# Sequence variants of a nanobody against NifQ

The target was NifQ from Pseudomonadota, a protein that delivers molybdenum for synthesis of the nitrogenase FeMo-cofactor. The site was a mostly helical surface that mixed charged and nonpolar side chains. All structures and outcomes described here were predicted by computation, and none was measured in an assay.

Target sequence: MRATGGEAGRETRRPGPTRESRYAYWMSHASGQANDALLAKILSSRESGGSALPPNLGLEPSEWQAMLSTHFPSAVPLTTPVPLGADELADEARVVERDDLVALLLAGRAGRCASEGWLAIIVAAACMGGDHLWQDLGLWSREDLSRLMNGNFPALAQRNDRDMKWKRFLYRQLCQAEGVYVCRSPSCEVCVDYARCFGAED

Starting nanobody sequence: EVQLVESGGGLVQPGGSLTLSCAASGFTVSGYTMAWYRQAPGKKRELVAAISFRGRTKYMDSVKGRFTISRDNAKNSVYLQMNSLRAEDTAVYYCARLGQFLPGKISWGQGTLVTVSS

Backbone model:
């Protein structure tokens, strides 16, 4: 008998659930709303450790409960740890920037369903991560992100008609909306930060 | 070259007020999230207040209602108005610029000391 009573503080000797098994769980509770599948992908990846999103996807408790009740009635999320390795000093200050992103996304929303509001918060929270936006969201492909953006924020998404990275695109939209053109790379320090977010990786 | 130069620190009695200034050069403050942090001796550096380039603000709980962050784009400067000062506000205060949309990158000023003592 390999493991008696589960491996040291784990429920069974299995590793944590796969994103595919959690996706199937979420979808078995789906109410049939638009965005069910996209949200299920996001939730399954967060539960499997494959995204940069905070607990509750960045939603306040009442918003989190409303989202679950709307899309996945009776579903029970797994408890997930807070992501480690983020610069906590910068993360606290970036809340103001995250809220600017939420406002930008909401201004471009389709106006078809409540999940657009929740997705604006989720997308803005993922923008605080260090990877491509679809990866930080825990989506399964860039095509998932394109569907999310075109379906929920079509007026904004139409402007990204080239292969510009989504985080770079969103940040430039914020600068343009405020009438500020200070997105320049005058030094190596700025260039290093710029390359990490805007590098040409598919 | 990015530079942040703080001024306005000093000794003040409890209940008093100070205005900290941060003069920026090498970039335009209106294009960045700007913040004030502080570090008391033997303590970790902590966020005091932040202002986004769109003017949205955030404050740590213990300073809400007493401190105000602001910026003057024409002077390329950021300010921290500190009112109703308390002994626990004693710290070195740092102006900071956050990297645009890039986690973990902060440009720091040299700091200015605020001492709240009788």
């Amino acid at each position: 008998m390999r493991a008696t009573g589960g491996e040291a503080g784990r429920e069974t000797r299995r590793p944590g659930p796969t994103r595919e098994s959690r996706y199937a769980y979420w979808m078995s509770h789906a109410s049939g709303q638009a965005n069910d599948a996209l949200l299920a992908k996001i939730l399954s990846s967060r539960e499997s450790g494959g995204s940069a999103l905070p607990p509750n996807l960045g939603l306040e408790p009442s918003e989190w409960q409303a989202m679950l009740s709307t899309h996945f009635p009776s579903a029970v999320p797994l408890t997930t740890p807070v992501p480690l390795g983020a610069d906590e000093l910068a993360d606290e200050a970036r809340v103001v920037e995250r809220d600017d992103l939420v406002a930008l996304l909401l201004a471009g929303r389709a106006g078809r369903c409540a999940s657009e509001g929740w997705l604006a918060i989720i997308v803005a929270a993922a923008c605080m991560g260090g990877d491509h936006l679809w990866q930080d969201l825990g989506l399964w492909s860039r095509e998932d992100l394109s569907r999310l953006m075109n379906g929920n924020f079509p007026a904004l998404a139409q402007r990204n008609d080239r292969d510009m990275k989504w985080k770079r695109f969103l940040y430039r939209q914020l600068c343009q909306a405020e009438g500020v053109y200070v997105c320049r790379s005058p030094s190596c320090e700025v260039c290093v930060d710029y390359a990490r977010c805007f590098g040409a990786e598919d | 070259e990015v530079q942040l130069v703080e001024s306005g620190g000093g000794l003040v009695q409890p209940g008093g007020s100070l205005t900290l200034s941060c003069a920026a050069s090498g970039f335009t403050v209106s294009g960045y999230t700007m913040a004030w942090y502080r570090q008391a001796p033997g303590k970790k550096r902590e966020l005091v207040a932040a202002i986004s380039f769109r003017g949205r603000t955030k404050y740590m709980d213990s300073v809400k209602g007493r401190f105000t962050i602001s910026r003057d784009n024409a002077k390329n400067s950021v300010y921290l108005q500190m009112n109703s000062l308390r002994a626990e506000d004693t710290a070195v205060y740092y102006c900071a610029r956050l990297g645009q949309f890039l986690p973990g990158k902060i440009s720091w000023g040299q700091g200015t000391l605020v001492t709240v003592s009788s």

Numbering runs sequentially along each chain, not by an antibody scheme. Target residues are always introduced by "NifQ", and all others belong to the nanobody.

In the starting model, the nanobody's second binding loop, CDR2, lay against NifQ V96, D99 and D100 and reached NifQ Y171, L174 and E178. CDR3 touched NifQ A90, A93, R94 and Y171, among others, while T33 of CDR1 hydrogen-bonded to NifQ E97. Each round mutated the best design so far, called the parent sequence, and was judged against it.

Round 1. Y32W in CDR1 and S52E in CDR2 were together predicted to be severely damaging. The variant could not be placed reliably on the target. Y32 had made no stable contact, whereas S52 had rested against NifQ V96 and hydrogen-bonded to NifQ D100. Glutamate there would probably crowd the site and bring two negative charges together. The starting sequence remained the parent.

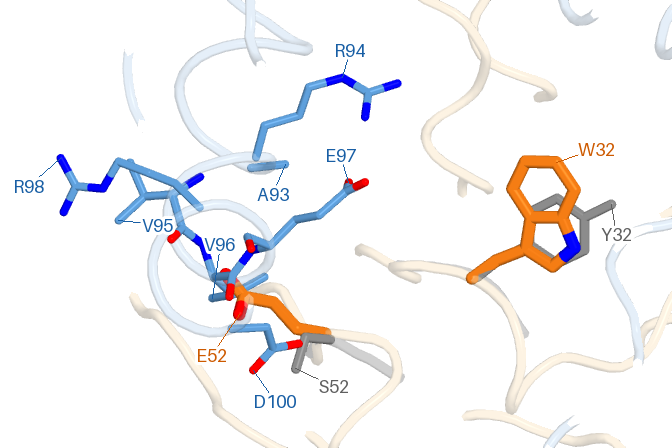
S52E and Y32W are overlaid on the parent's pose near NifQ V96, E97 and D100, with old side chains in gray, new ones in orange and target residues in blue. Only one of the repeated predictions is pictured each time, with dashes for its possible hydrogen bonds; the text follows the consensus of the predictions, so the two can differ.

Round 2. The variant carrying F27Y, S52G and F101Y was superior by the score. In CDR1, Y27 reached NifQ R184, where F27 had lacked a steady partner. In CDR3, Y101 stayed on NifQ Y171 but exchanged NifQ L101, C127 and M128 for NifQ K167 and P186. The unchanged F53 gained contact with NifQ C175. Glycine gave up the hydrogen bond to NifQ D100, so the gains may have outweighed a local cost. All three mutations entered the parent sequence.

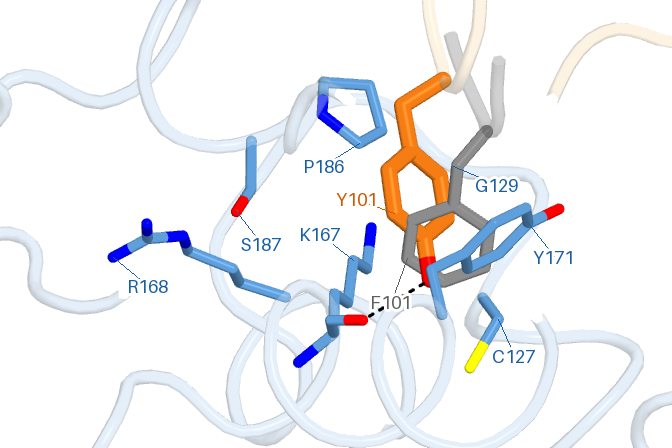
F101Y is shown with NifQ C127, K167, Y171 and P186.

Round 3. R54Y and T57L, both in CDR2, were predicted to be strongly deleterious. R54 had lain along NifQ D100, L174 and E178, forming a salt bridge with the last, but tyrosine kept only NifQ L174. Position 57 had little contact to lose. The nanobody also shifted, and T33, F53 and R56 each lost packing. Removing a positive charge from between acidic residues was a plausible cause, and neither mutation was kept.

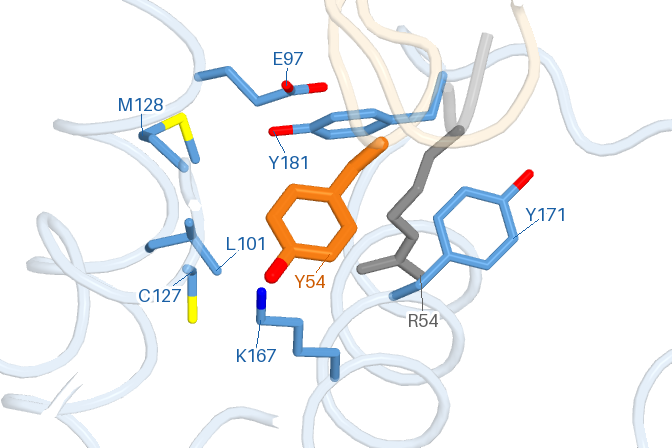
R54Y is shown with the parent overlaid on the variant's pose, alongside NifQ E97, K167, Y171 and Y181.

Round 4. G31L, L98W and Y101L gave a variant far inferior by the score. No dependable binding arrangement emerged. In the parent, L98 of CDR3 had fitted against NifQ A90, A93 and R94, where tryptophan may have been too bulky. Y101L also removed the ring beside NifQ Y171, while G31 in CDR1 had only grazed the target. The parent sequence was retained.

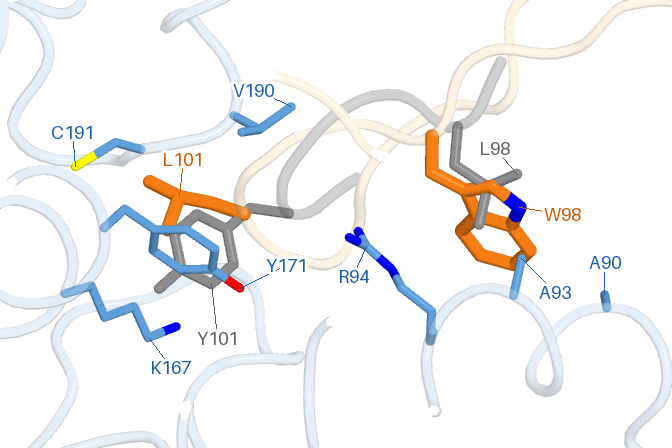
Y101L and L98W are shown with NifQ A90, A93, R94, K167 and Y171.

Round 5. The combination of S30F, G52V and L102N was predicted to be highly damaging, and it too yielded no reliable complex. S30 had sat at the rim near NifQ V180 and V182, and L102 had bonded to NifQ R94 through a backbone hydrogen bond. Branched valine may have been too wide for position 52, beside NifQ V96, although its effect was not isolated. The mutations were discarded.

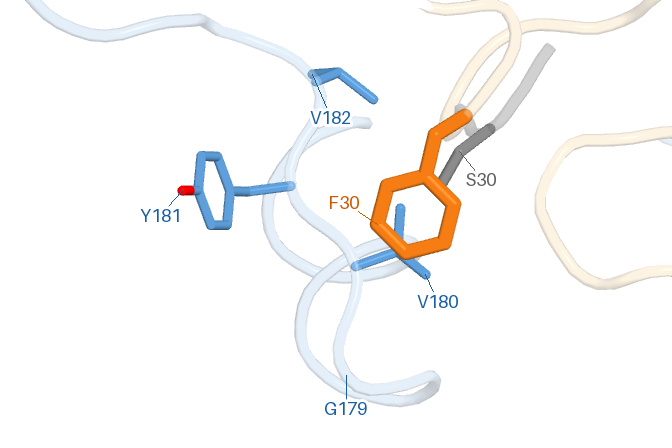
S30F is shown beside NifQ V180, Y181 and V182.

Round 6. With F53L, L98D and G104H, the design was much inferior by the score. F53 had spanned NifQ Y171, L174 and C175, but leucine reached only NifQ L174. D98 gained a salt bridge to NifQ R94, yet left NifQ A90 and A93 and lay close to the like charge of NifQ E97. H104 added a hydrogen bond to NifQ R94. The nanobody moved, and R54 lost its salt bridge. The new polar contacts apparently could not repay these losses, and the parent sequence stood.

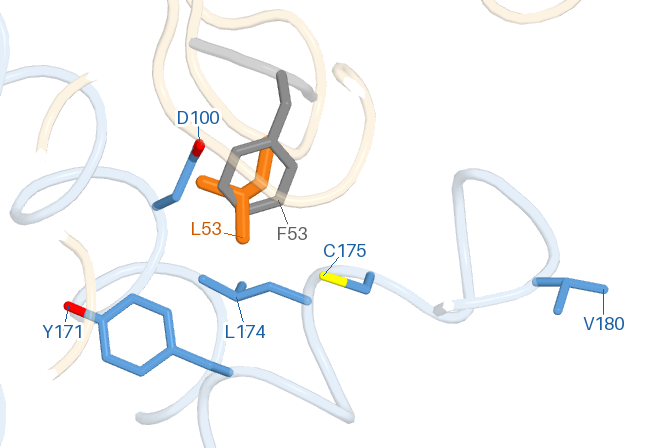
F53L is shown with NifQ Y171, L174 and C175.

Round 7. R56H and Y101A were predicted to be markedly deleterious. In CDR2, histidine replaced the salt bridge to NifQ D100 with a hydrogen bond and lost contact with NifQ V96. Alanine at 101 no longer reached NifQ K167 or Y171. The loss of a charge pair, of a broad aromatic surface, or of both could explain the result. Neither mutation was carried forward.

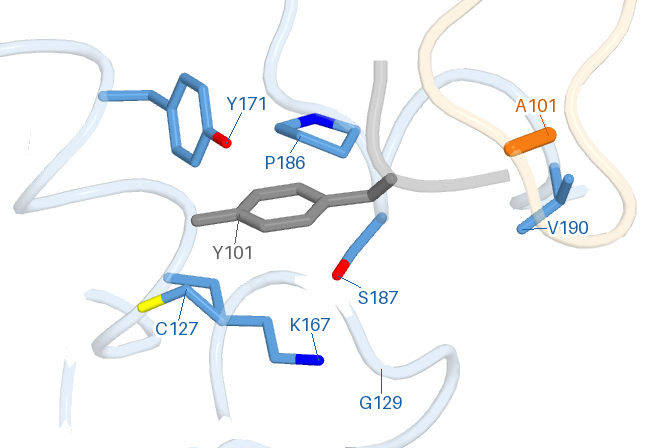
Y101A is shown with NifQ K167, Y171 and P186.

Round 8. T33V, A50N and R54I together were predicted to be very damaging. Valine resembles threonine in shape but lacks its hydroxyl, and V33 touched NifQ E97 without the former hydrogen bond. Position 50 moved its contact from NifQ A93 to NifQ V96. I54 made a backbone hydrogen bond with NifQ E178 in place of the salt bridge. New salt bridges from K58 to NifQ D99 and from R97 to NifQ E189 evidently did not compensate, and the parent sequence was unchanged.

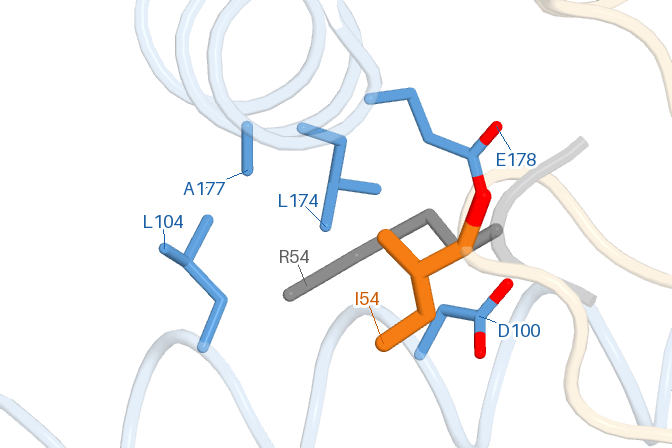
R54I is shown with NifQ D100, L174 and E178.

Round 9. Y32E, G99R and Q100V were predicted to be neutral as a group. Position 32 still had no steady partner. In CDR3, R99 traded a backbone hydrogen bond with NifQ R94 for a salt bridge with NifQ D193, and V100 settled against NifQ E97 and Y171, where glutamine had made only glancing contacts elsewhere. Gains and losses may have balanced. The mutations were not adopted.

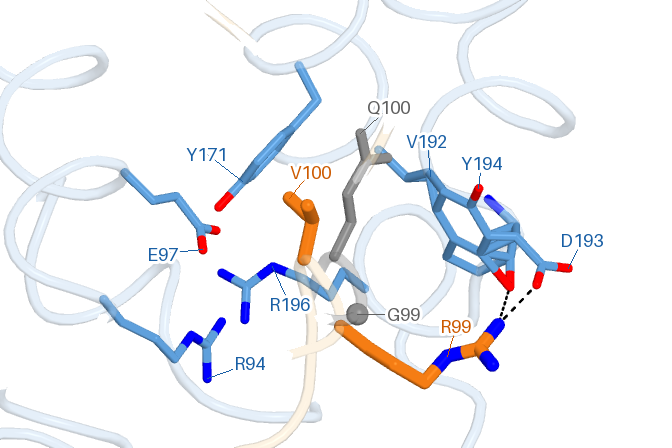
Q100V and G99R are shown with NifQ R94, E97, Y171 and D193.

Round 10. F53I, G99E and Y101F were jointly predicted to be beneficial. Isoleucine preserved the packing against NifQ Y171, L174 and C175, so that patch did not require a ring. E99 kept the backbone hydrogen bond to NifQ R94. F101 stayed against NifQ K167 and Y171 and exchanged NifQ P186 for NifQ R168. These modest differences did not clearly explain the gain. The variant became the parent sequence.

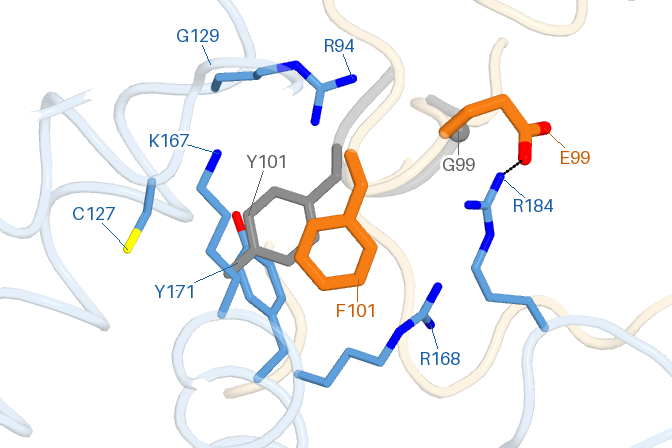
Y101F and G99E are shown with NifQ R94, K167, R168 and Y171.

Round 11. Introducing S30N, R56Y and L98Y left the design far inferior by the score. N30 made closer contact with NifQ V180, but Y56 lost the salt bridge to NifQ D100 and Y98 lost NifQ A90. The nanobody changed position, and I106 and framework W108 came away from NifQ L89. A large ring at 98 may have pried this edge open, adding to the cost of the missing charge. The parent sequence was kept.

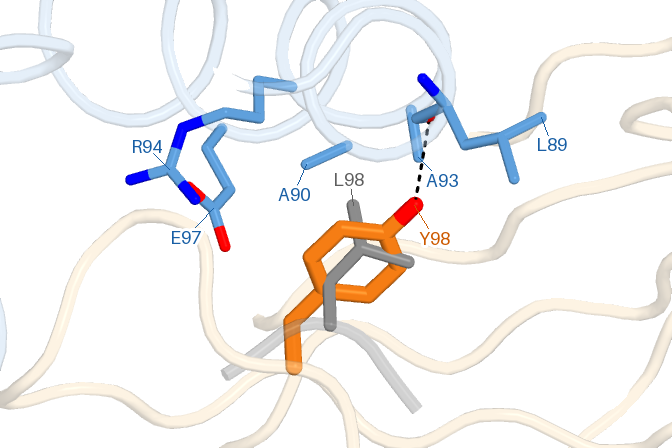
L98Y is shown with NifQ L89, A90, A93 and R94.

Round 12. The pair G52S and L102Q was predicted to be advantageous. Serine restored the packing against NifQ V96 and the hydrogen bond to NifQ D100, and both I53 and R54 gained backbone hydrogen bonds to that aspartate. Position 102 only brushed NifQ R94 before and after. Serine was thus the likelier contributor, perhaps because its small hydroxyl side chain organized CDR2 around the carboxylate. Both mutations passed into the parent sequence.

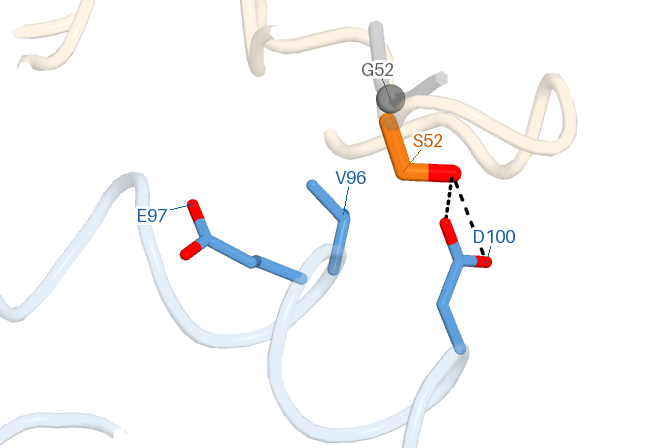
G52S is shown with NifQ V96, E97 and D100.

Round 13. T33K, S52F and L98W were predicted to be severely deleterious. No trustworthy placement was found for the variant. The mutations removed the hydroxyls that had bonded to NifQ E97 and D100 and enlarged three side chains facing the same stretch of helix. Crowding was a reasonable explanation, even though lysine might otherwise suit a neighboring glutamate. None was retained.

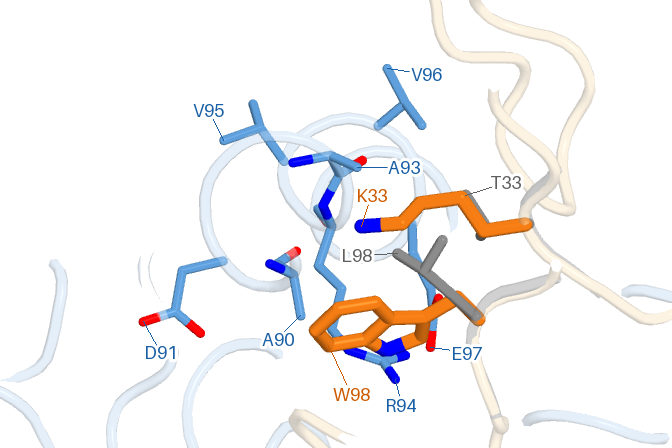
L98W and T33K are overlaid on the parent's pose near NifQ A90, A93, R94 and E97.

Round 14. G31A and R54K were predicted to be tolerated, with essentially no change. A31 skimmed NifQ C175 as glycine had. K54 kept the backbone hydrogen bond to NifQ D100 and the contact with NifQ L174, and it lost NifQ A177 while forming a salt bridge with NifQ E178. One long, positive side chain seemed able to stand in for another. The parent sequence stayed as it was.

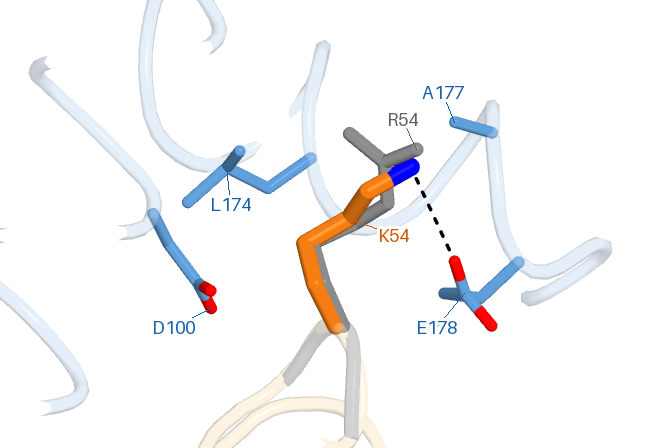
R54K is shown with NifQ D100, L174, A177 and E178.

Round 15. The variant with S52Y, E99D and K105D was greatly inferior by the score, and its complex could not be modelled with confidence. In CDR3, E99 had made a backbone hydrogen bond to NifQ R94, which K105 had scarcely touched. Their roles could not be separated, but the result matched every other variant with a residue larger than serine at 52. The mutations were dropped.

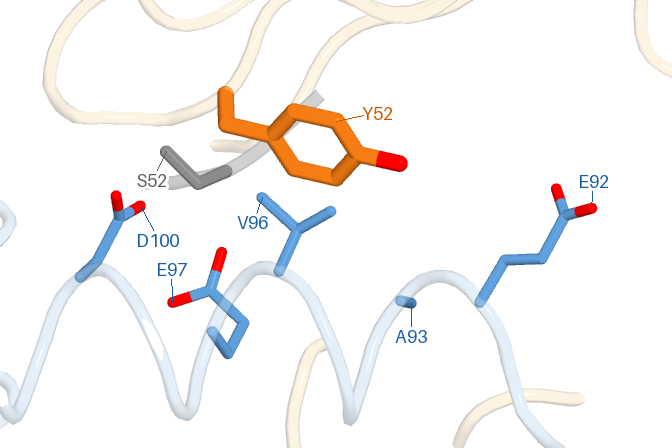
S52Y is shown with NifQ A93, V96, E97 and D100.

Round 16. I53F, R54L and I106V were predicted to be deleterious. F53 covered the same patch as isoleucine, and L54 still touched NifQ D100 and L174, but both positions lost their backbone hydrogen bonds to NifQ D100. Leucine also lacked a charge to complement this acidic region. In CDR3, the shorter V106 lost NifQ L89 and hardly reached NifQ A90. Any of these losses may have mattered, and the parent sequence was retained.

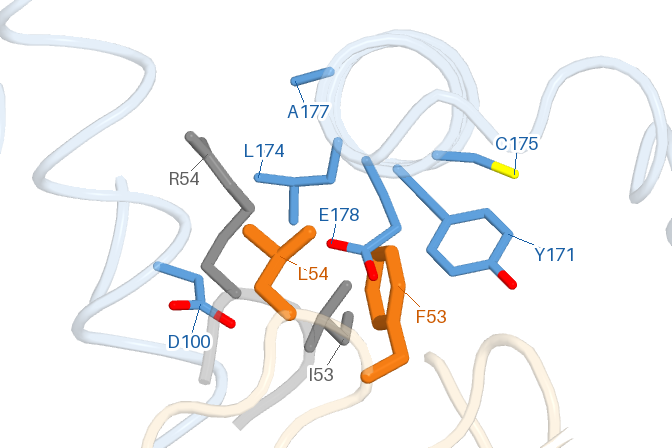
I53F and R54L are shown with NifQ D100, Y171, L174, C175 and E178.

The best design overall was the sequence from round 12: EVQLVESGGGLVQPGGSLTLSCAASGYTVSGYTMAWYRQAPGKKRELVAAISIRGRTKYMDSVKGRFTISRDNAKNSVYLQMNSLRAEDTAVYYCARLEQFQPGKISWGQGTLVTVSS

It differed from the start by F27Y, F53I, G99E and L102Q, since positions 52 and 101 had returned to their starting residues. It was far superior to the start by the score, and its interface was predicted with confidence.

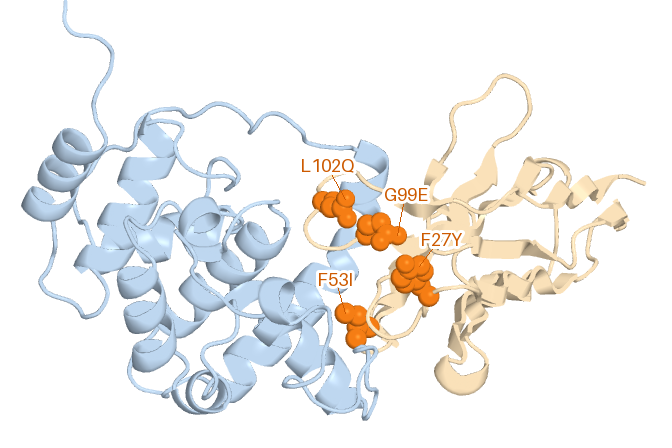
The whole final complex is shown with NifQ in pale blue, the nanobody in pale orange and the side chains that differ from the start as orange spheres.

Because mutations always came in groups, the preferences of this target remained inferences. At NifQ D100, the predictions favored a network built from a small hydroxyl side chain at 52, backbone hydrogen bonds from 53 and 54, and arginine at 56. They also favored arginine or lysine at 54 and threonine at 33, opposite NifQ E97. Nonpolar packing flanked this network, with isoleucine or phenylalanine at 53 against NifQ Y171, L174 and C175, an aromatic ring at 101 against NifQ K167 and Y171, and leucine at 98 against NifQ A90, A93 and R94. Y37, I106 and W108 gathered around NifQ L89, while positions 99 and 102 accepted more varied chemistry.

The predictions disfavored variants with a residue larger than serine at 52, a ring or an acid at 98, no ring at 101, no hydroxyl at 33, or no positive charge at 54 or 56. Preserving these contacts was favored over trading them for new salt bridges elsewhere.